User: The target is nicotinamide-nucleotide amidase from Bacillota.

Target sequence: MDESIAGTLVQLLLQRNMTLSTCESCTGGLLASKLTEVPGVSAVYAGGFVTYTAETKHKFAGVSNKLLTEVGTVAKKTAKQMAQGTADRAGTDCALSITGNAGPDPSEDKPVGLVYIGCTIDDKTVAKKFLFTGDRQAIREQAANAAMELLLDRLLDKETKRLSQKDKTEIEMEELPDAAASSLEKWL

Starting minibinder: MPLEEIIKLIKNPDDQLTLKILEFFFKFQFKKAKSEKLSEKEAEKIRKRPFEKLKKYLSLVIKEEKQ

The two are predicted to dock like this:
Amino acid sequence: MDESIAGTLVQLLLQRNMTLSTCESCTGGLLASKLTEVPGVSAVYAGGFVTYTAETKHKFAGVSNKLLTEVGTVAKKTAKQMAQGTADRAGTDCALSITGNAGPDPSEDKPVGLVYIGCTIDDKTVAKKFLFTGDRQAIREQAANAAMELLLDRLLDKETKRLSQKDKTEIEMEELPDAAASSLEKWL
Amino acid sequence: MPLEEIIKLIKNPDDQLTLKILEFFFKFQFKKAKSEKLSEKEAEKIRKRPFEKLKKYLSLVIKEEKQ
């Protein structure tokens, strides 16, 4: 297994036969670059948009002009529409979007380091707010990594739900009566 | 028995792989929380979520394999 977050995400997408697309603003292609460093990523990664302006967010990803007028480019709802719109246009099961302020100066009356990350899985889209630290490069790196973490986190939740539904019974976590439970608790 | 050894005993290869990914994600979040120089209380909150996922998934897999 690749020991990176990107390699691990790709491995899970491969295992589940799921596809991914990206829509980046402040990261300018860095998320796509990190994904494409993984050998074999073309089996799951369809491609991405770099929607660096409000106009291209609308033209490429279908973000509504009304929304952009009301809340701007750095907003939770904007990240959600970027992700869902990209998944729709690329025809992928998943999409990640990133919009925010990498600095060095504030914009839209919003602080440097404010980033929203959208994540679509099977037409269910969430978005998450982050306030990253450091210079422009550090903020861009943190945002790209956090996007992959968000998708991986959500995909792993789906794996647990799938297994629970297959069993059709509720499982109590305190019912780990063997060596497995002991091994896990050493980490706490 | 170390967790790595328990994972090797899982018969279903899809479940084994998912457990390896969960273990990776938990360890990744654990290391990230330490490097961000948060208080131990704050760091514990960040690490708890992936730990609970790993624990829940492992318990379900172990139950399934005992069948």
């Amino acid at each position: 297994m690749d020991e990176s977050i990107a390699g691990t995400l790709v491995q899970l997408l491969l295992q589940r036969n799921m596809t991914l697309s990206t829509c980046e603003s402040c990261t300018g292609g860095l998320l796509a670059s990190k994904l494409t460093e993984v050998p074999g990523v073309s089996a799951v990664y369809a491609g991405g948009f770099v929607t660096y302006t409000a106009e291209t967010k609308h033209k490429f990803a279908g973000v509504s002009n009304k929304l952009l007028t009301e809340v701007g480019t750095v907003a939770k709802k904007t990240a959600k529409q970027m992700a869902q719109g990209t998944a729709d246009r690329a025809g992928t099961d998943c999409a990640l979007s990133i919009t925010g302020n990498a600095g060095p100066d504030p914009s839209e009356d919003k602080p440097v380091g404010l980033v929203y990350i959208g994540c679509t899985i099977d037409d269910k889209t969430v978005a998450k707010k982050f306030l990253f630290t450091g210079d422009r490069q550090a903020i861009r790196e943190q945002a790209a990594n956090a996007a992959m973490e968000l998708l991986l986190d959500r995909l792993l939740d789906k794996e647990t739900k799938r297994l629970s539904q297959k069993d059709k019974t509720e499982i109590e976590m305190e019912e780990l009566p063997d060596a497995a439970a002991s091994s896990l608790e050493k980490w706490l | 028995m170390p967790l790595e050894e328990i994972i090797k005993l899982i018969k279903n290869p899809d479940d084994q792989l998912t457990l390896k990914i969960l273990e990776f994600f938990f360890k990744f979040q654990f290391k990230k929380a330490k490097s961000e120089k948060l208080s131990e209380k704050e760091a514990e909150k960040i690490r708890k979520r992936p730990f609970e996922k790993l624990k829940k998934y492992l318990s379900l897999v172990i139950k399934e394999e005992k069948q």

All structures and outcomes here are computed predictions, not assay measurements.

The first trial is K20F, in the binder's second helix, where Lys20 only grazes the target's Met1. What happens?

Model: The design ranks lower, and the starting sequence remains the parent, the best design so far. Phe20 also makes little contact with Met1, so the change probably exposes a hydrophobic ring for little return.

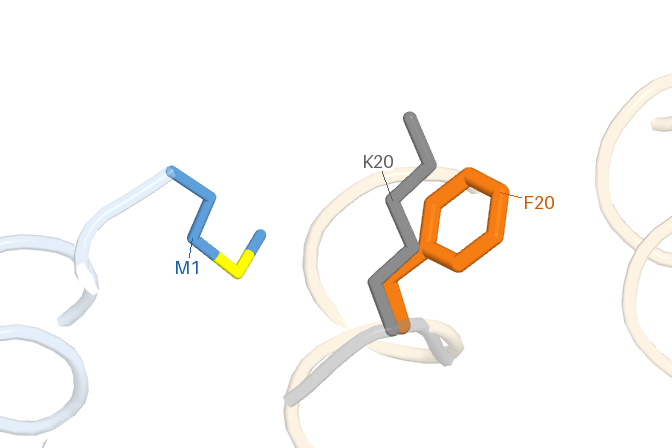
K20F near target Met1, with the old side chain gray, the new one orange and the target blue. Each close-up shows one of several predicted models, with close polar atoms joined by dashes; a bond that most other predictions lack is treated as absent in the text.

User: What about E64I in the third helix? Glu64 forms a salt bridge with target Lys166.

Model: This is predicted to boost binding and is carried forward. Ile64 rests against target Leu163 and Asp167, and binder Ser59 gains a hydrogen bond to the backbone of target Glu174. Covering a leucine and removing a negative charge near an aspartate may outweigh the lost salt bridge.

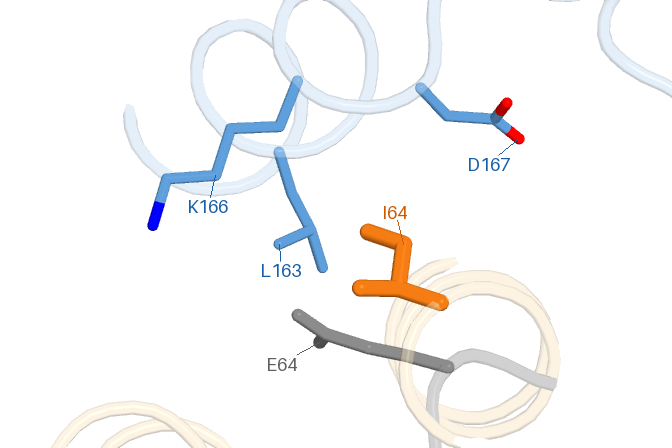
E64I with target Leu163, Lys166 and Asp167.

User: Binder Phe24, in the second helix, lies across target Glu3, Ser4, Ile5 and Thr8. How does F24N fare?

Model: The modelled interaction gets stronger, making this the parent. Asn24 keeps only the Thr8 contact, while binder Phe28 reaches target Asn145 and binder Asp14 adds a hydrogen bond to target Gln15. This largely polar patch plausibly suits a small amide better than an aromatic ring.

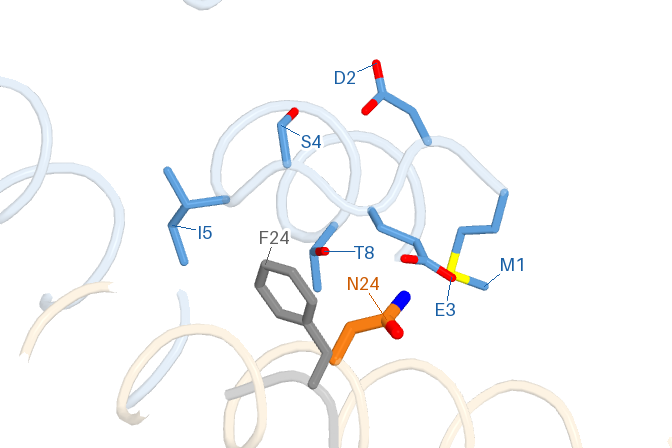
F24N with target Met1 through Ile5, and Thr8.

User: And V61G? Val61, in the third helix, just brushes target Leu163.

Model: It ranks far lower and is dropped. The complex cannot be modelled with confidence, so there are no new contacts to interpret. Glycine favors helices poorly and lacks a side chain, so the change may undermine the binder's own fold.

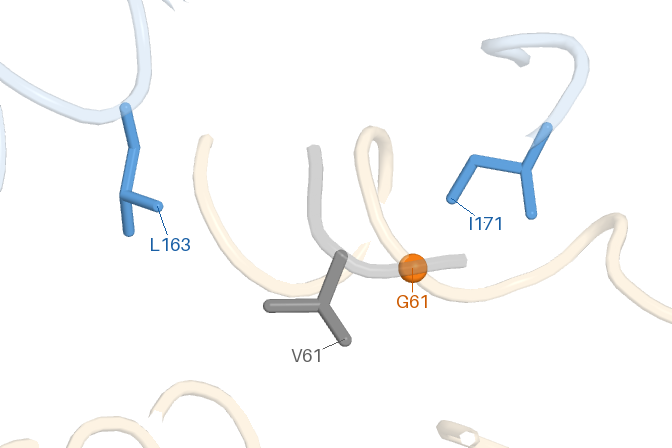
V61G with target Leu163 and Ile171.

User: Q29N shortens a second-helix side chain that hydrogen-bonds to target Glu149. Does that matter?

Model: Predicted binding is about the same, and the parent stays. Asn29 hardly reaches Glu149, and the hydrogen bond disappears. That bond may be worth little, since water competes for such polar groups.

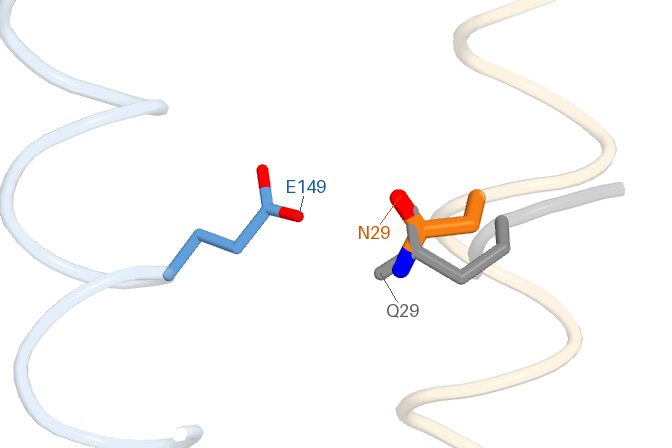
Q29N with target Glu149.

User: In the same helix, Ile21 contacts target Met1, Thr8, Gln11 and Leu12. What does I21T do?

Model: It ranks about level with the parent and is not adopted. Thr21 meets target Thr8, Leu12 and Leu156. Threonine branches close to the backbone as isoleucine does, which may let it fill the site adequately.

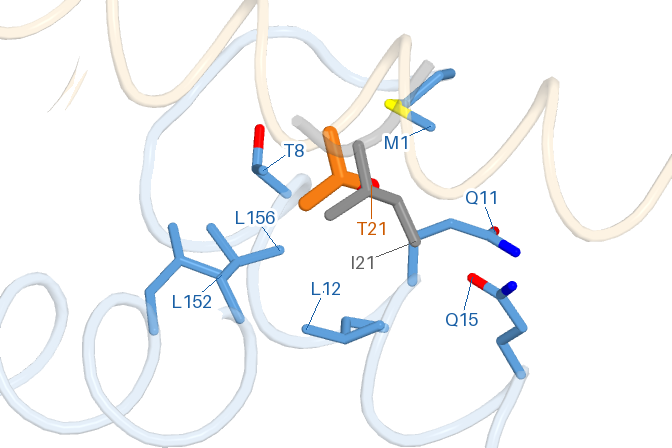
I21T with target residues including Met1, Thr8, Gln11, Leu12 and Leu156.

User: One helical turn earlier, Leu17 leans on target Gln11 and Gln15. What comes of L17W?

Model: The variant is expected to be a much weaker binder, so the parent stands. Trp17 touches both glutamines and adds target Met1, so the contacts do not explain the drop. The bulky indole may fit only awkwardly.

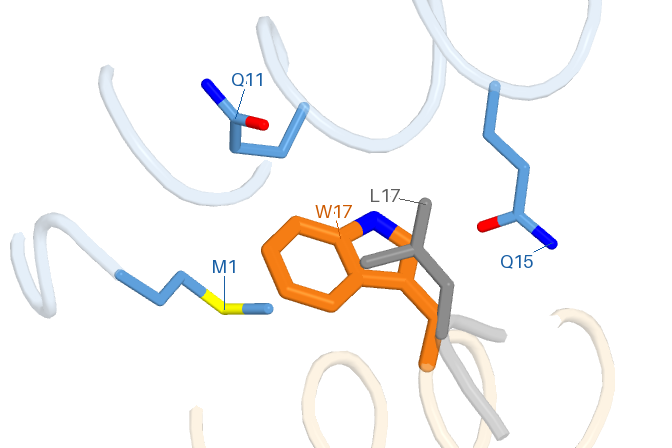
L17W with target Met1, Gln11 and Gln15.

User: And L17F, replacing that same leucine beside target Gln11 and Gln15?

Model: It ranks higher and becomes the parent. Phe17 keeps both glutamine contacts and reaches target Met1 and Leu12. Nearby, binder Asp14 gains a salt bridge to target Arg162, and binder Thr18 moves its hydrogen bond from target Gln15 to Arg16. Tryptophan misses Leu12, which suggests that a single ring settles where the larger one cannot.

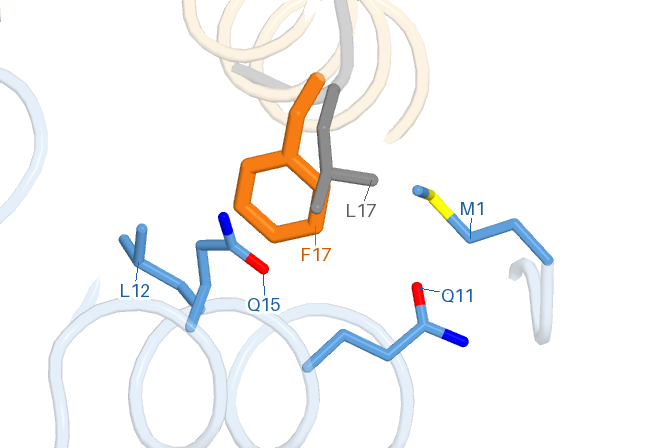
L17F with target Met1, Gln11, Leu12 and Gln15.

User: Phe51, in the binder's third helix, sits against target Leu184 and Leu188. What is the effect of F51V?

Model: The change is predicted to diminish binding and is left behind. Val51 retains Leu188 but loses Leu184, and several contacts along the binder's second helix shift. Valine is probably too short to cover both leucines.

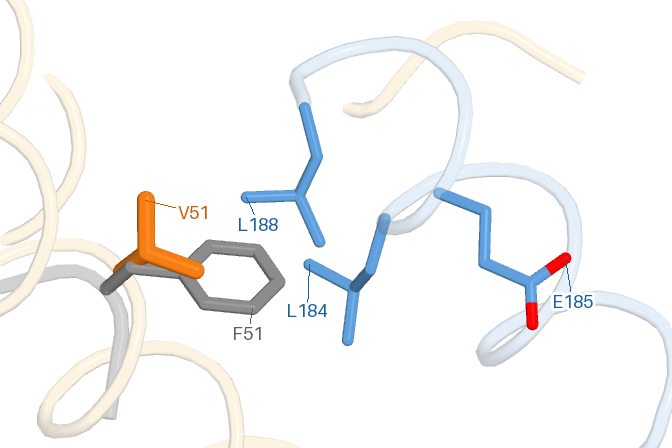
F51V with target Leu184, Glu185 and Leu188.

User: At the binder's C-terminus, Gln67 hydrogen-bonds to target Asp167. How about Q67L?

Model: The modelled interaction is essentially unchanged, so Gln67 stays. Leu67 finds no lasting partner on the target, and binder Lys63 loses its salt bridge to Asp167. These polar links near a presumably mobile chain end seem to contribute little.

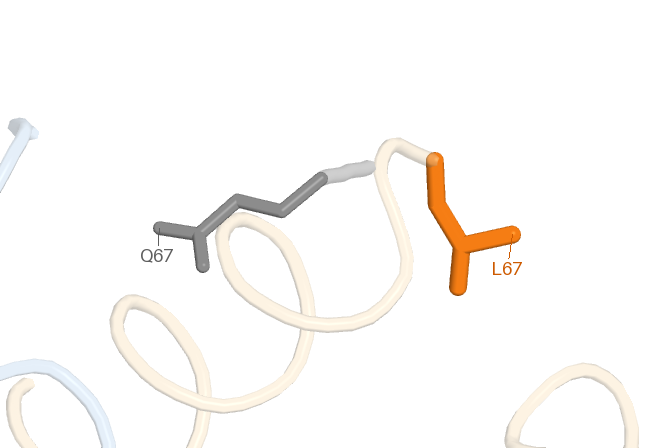
Q67L, with the old binder laid onto the new pose and no target residue close enough to draw.

User: What about L60I, where third-helix Leu60 touches target Leu163?

Model: The ranking hardly moves, and the parent is kept. Ile60 makes the same contact, so either branching pattern apparently supplies the hydrophobic surface.

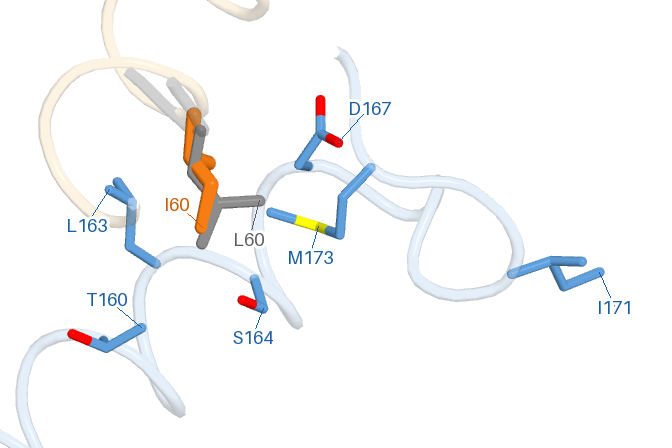
L60I with target residues including Thr160, Leu163, Ser164 and Asp167.

User: Binder Ile64 lies against target Leu163 and Asp167. How does I64Y compare?

Model: The modelled interaction gets weaker, and Ile64 remains. Tyr64 leaves both residues for target Lys166. Glutamate and tyrosine each engage that lysine and rank below isoleucine, suggesting that contact around Leu163 is what counts here.

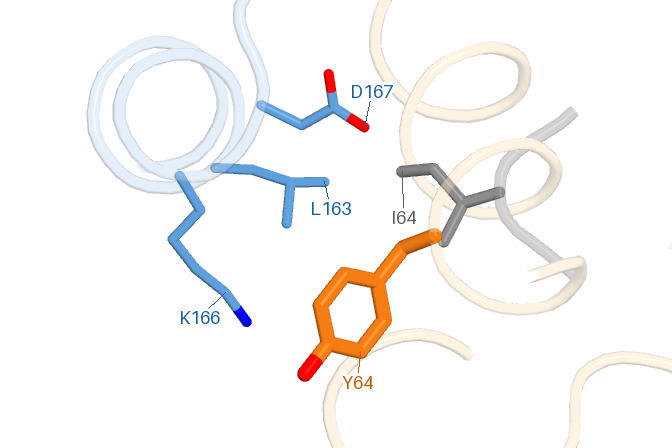
I64Y with target Leu163, Lys166 and Asp167.

User: Lys27, in the second helix, pairs with target Glu3 and rests on target Trp187. What follows from K27L?

Model: It is expected to bind about as well as the parent, which is retained. Leu27 keeps the Trp187 contact without the salt bridge, so that charge pair looks dispensable.

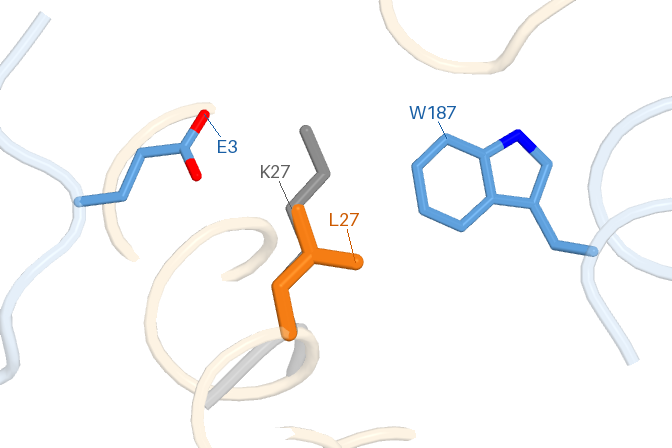
K27L with target Glu3 and Trp187.

User: In the current parent, binder Lys20 lies against target Met1. What does K20G give?

Model: It ranks about the same and is not carried forward. Gly20 scarcely meets Met1, binder Lys31 gains a salt bridge to target Glu3, and binder Asp14 loses its bridge to target Arg162. Lysine seems to add little, so the K20F result more likely reflects the added ring than the lost charge.

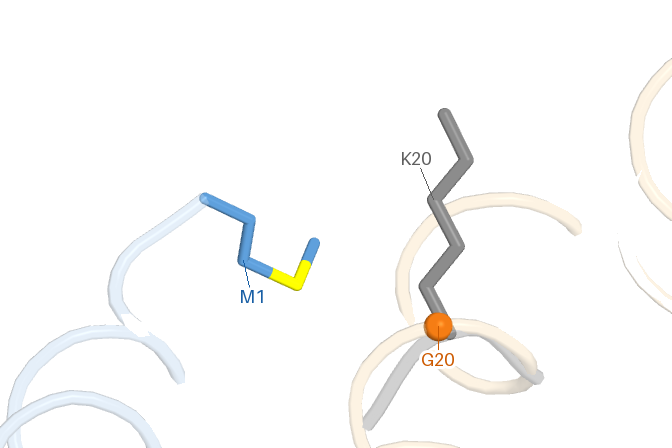
K20G with target Met1.

User: Binder Ile21 now sits among target Met1, Thr8, Leu12 and Leu156. What happens with I21F?

Model: This is predicted to diminish binding greatly, and Ile21 is kept. No reliable bound arrangement emerges. Since the smaller threonine is tolerated, the likeliest explanation is that phenylalanine overfills a tight space.

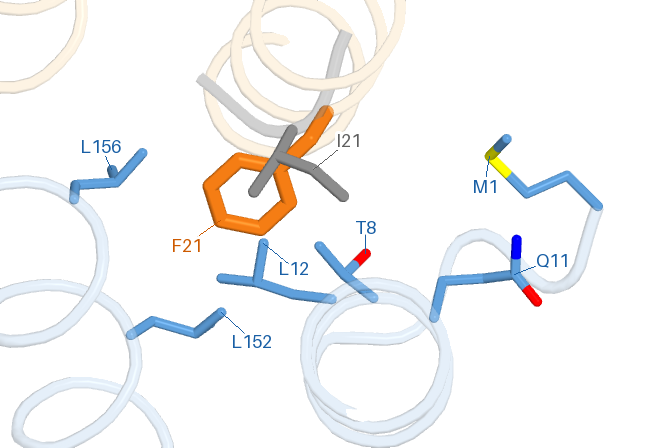
I21F with target Met1, Thr8, Gln11, Leu12, Leu152 and Leu156.

User: Which design is best overall?

Model: The one carrying E64I, F24N and L17F. It ranks far higher than the start, and its interface is predicted with confidence.

Its sequence: MPLEEIIKLIKNPDDQFTLKILENFFKFQFKKAKSEKLSEKEAEKIRKRPFEKLKKYLSLVIKIEKQ

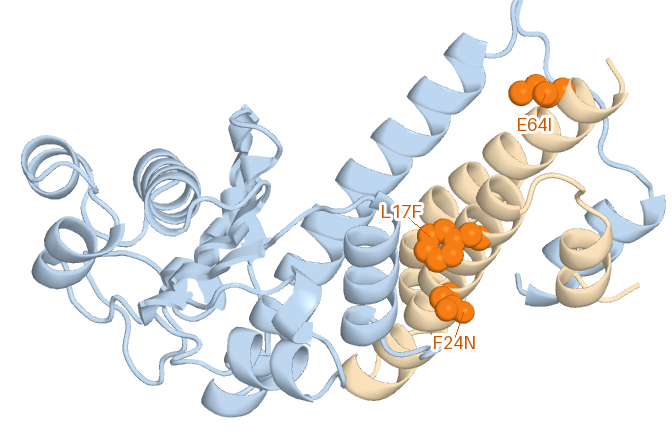
The whole final complex, with the target pale blue, the binder pale orange and the side chains changed by L17F, F24N and E64I as orange spheres.

User: What does this target want from a binder?

Model: The predictions favor hydrophobic side chains sized to their sites. Binder position 17 does best with phenylalanine against target Met1, Gln11, Leu12 and Gln15, while position 21 suits a compact, branched residue near target Leu12 and Leu156. Phenylalanine at 51 spans target Leu184 and Leu188, and isoleucine at 64 covers target Leu163. At position 24, beside target Glu3 and Thr8, small, polar asparagine is preferred to phenylalanine.

The modelled interface also includes binder Phe25 against target Leu152 and Leu156, binder Phe26 and Phe30 against target Trp187, and binder Arg49 and Lys53 paired with target Asp153 and Asp157, though no trial tests these.

Binder positions 27, 29, 60 and 67 tolerate the changes tried without benefit. The predictions favor avoiding tryptophan at 17, phenylalanine at 20 or 21, tyrosine at 64, a short side chain at 51, and glycine at 61, even though that position has little contact with the target.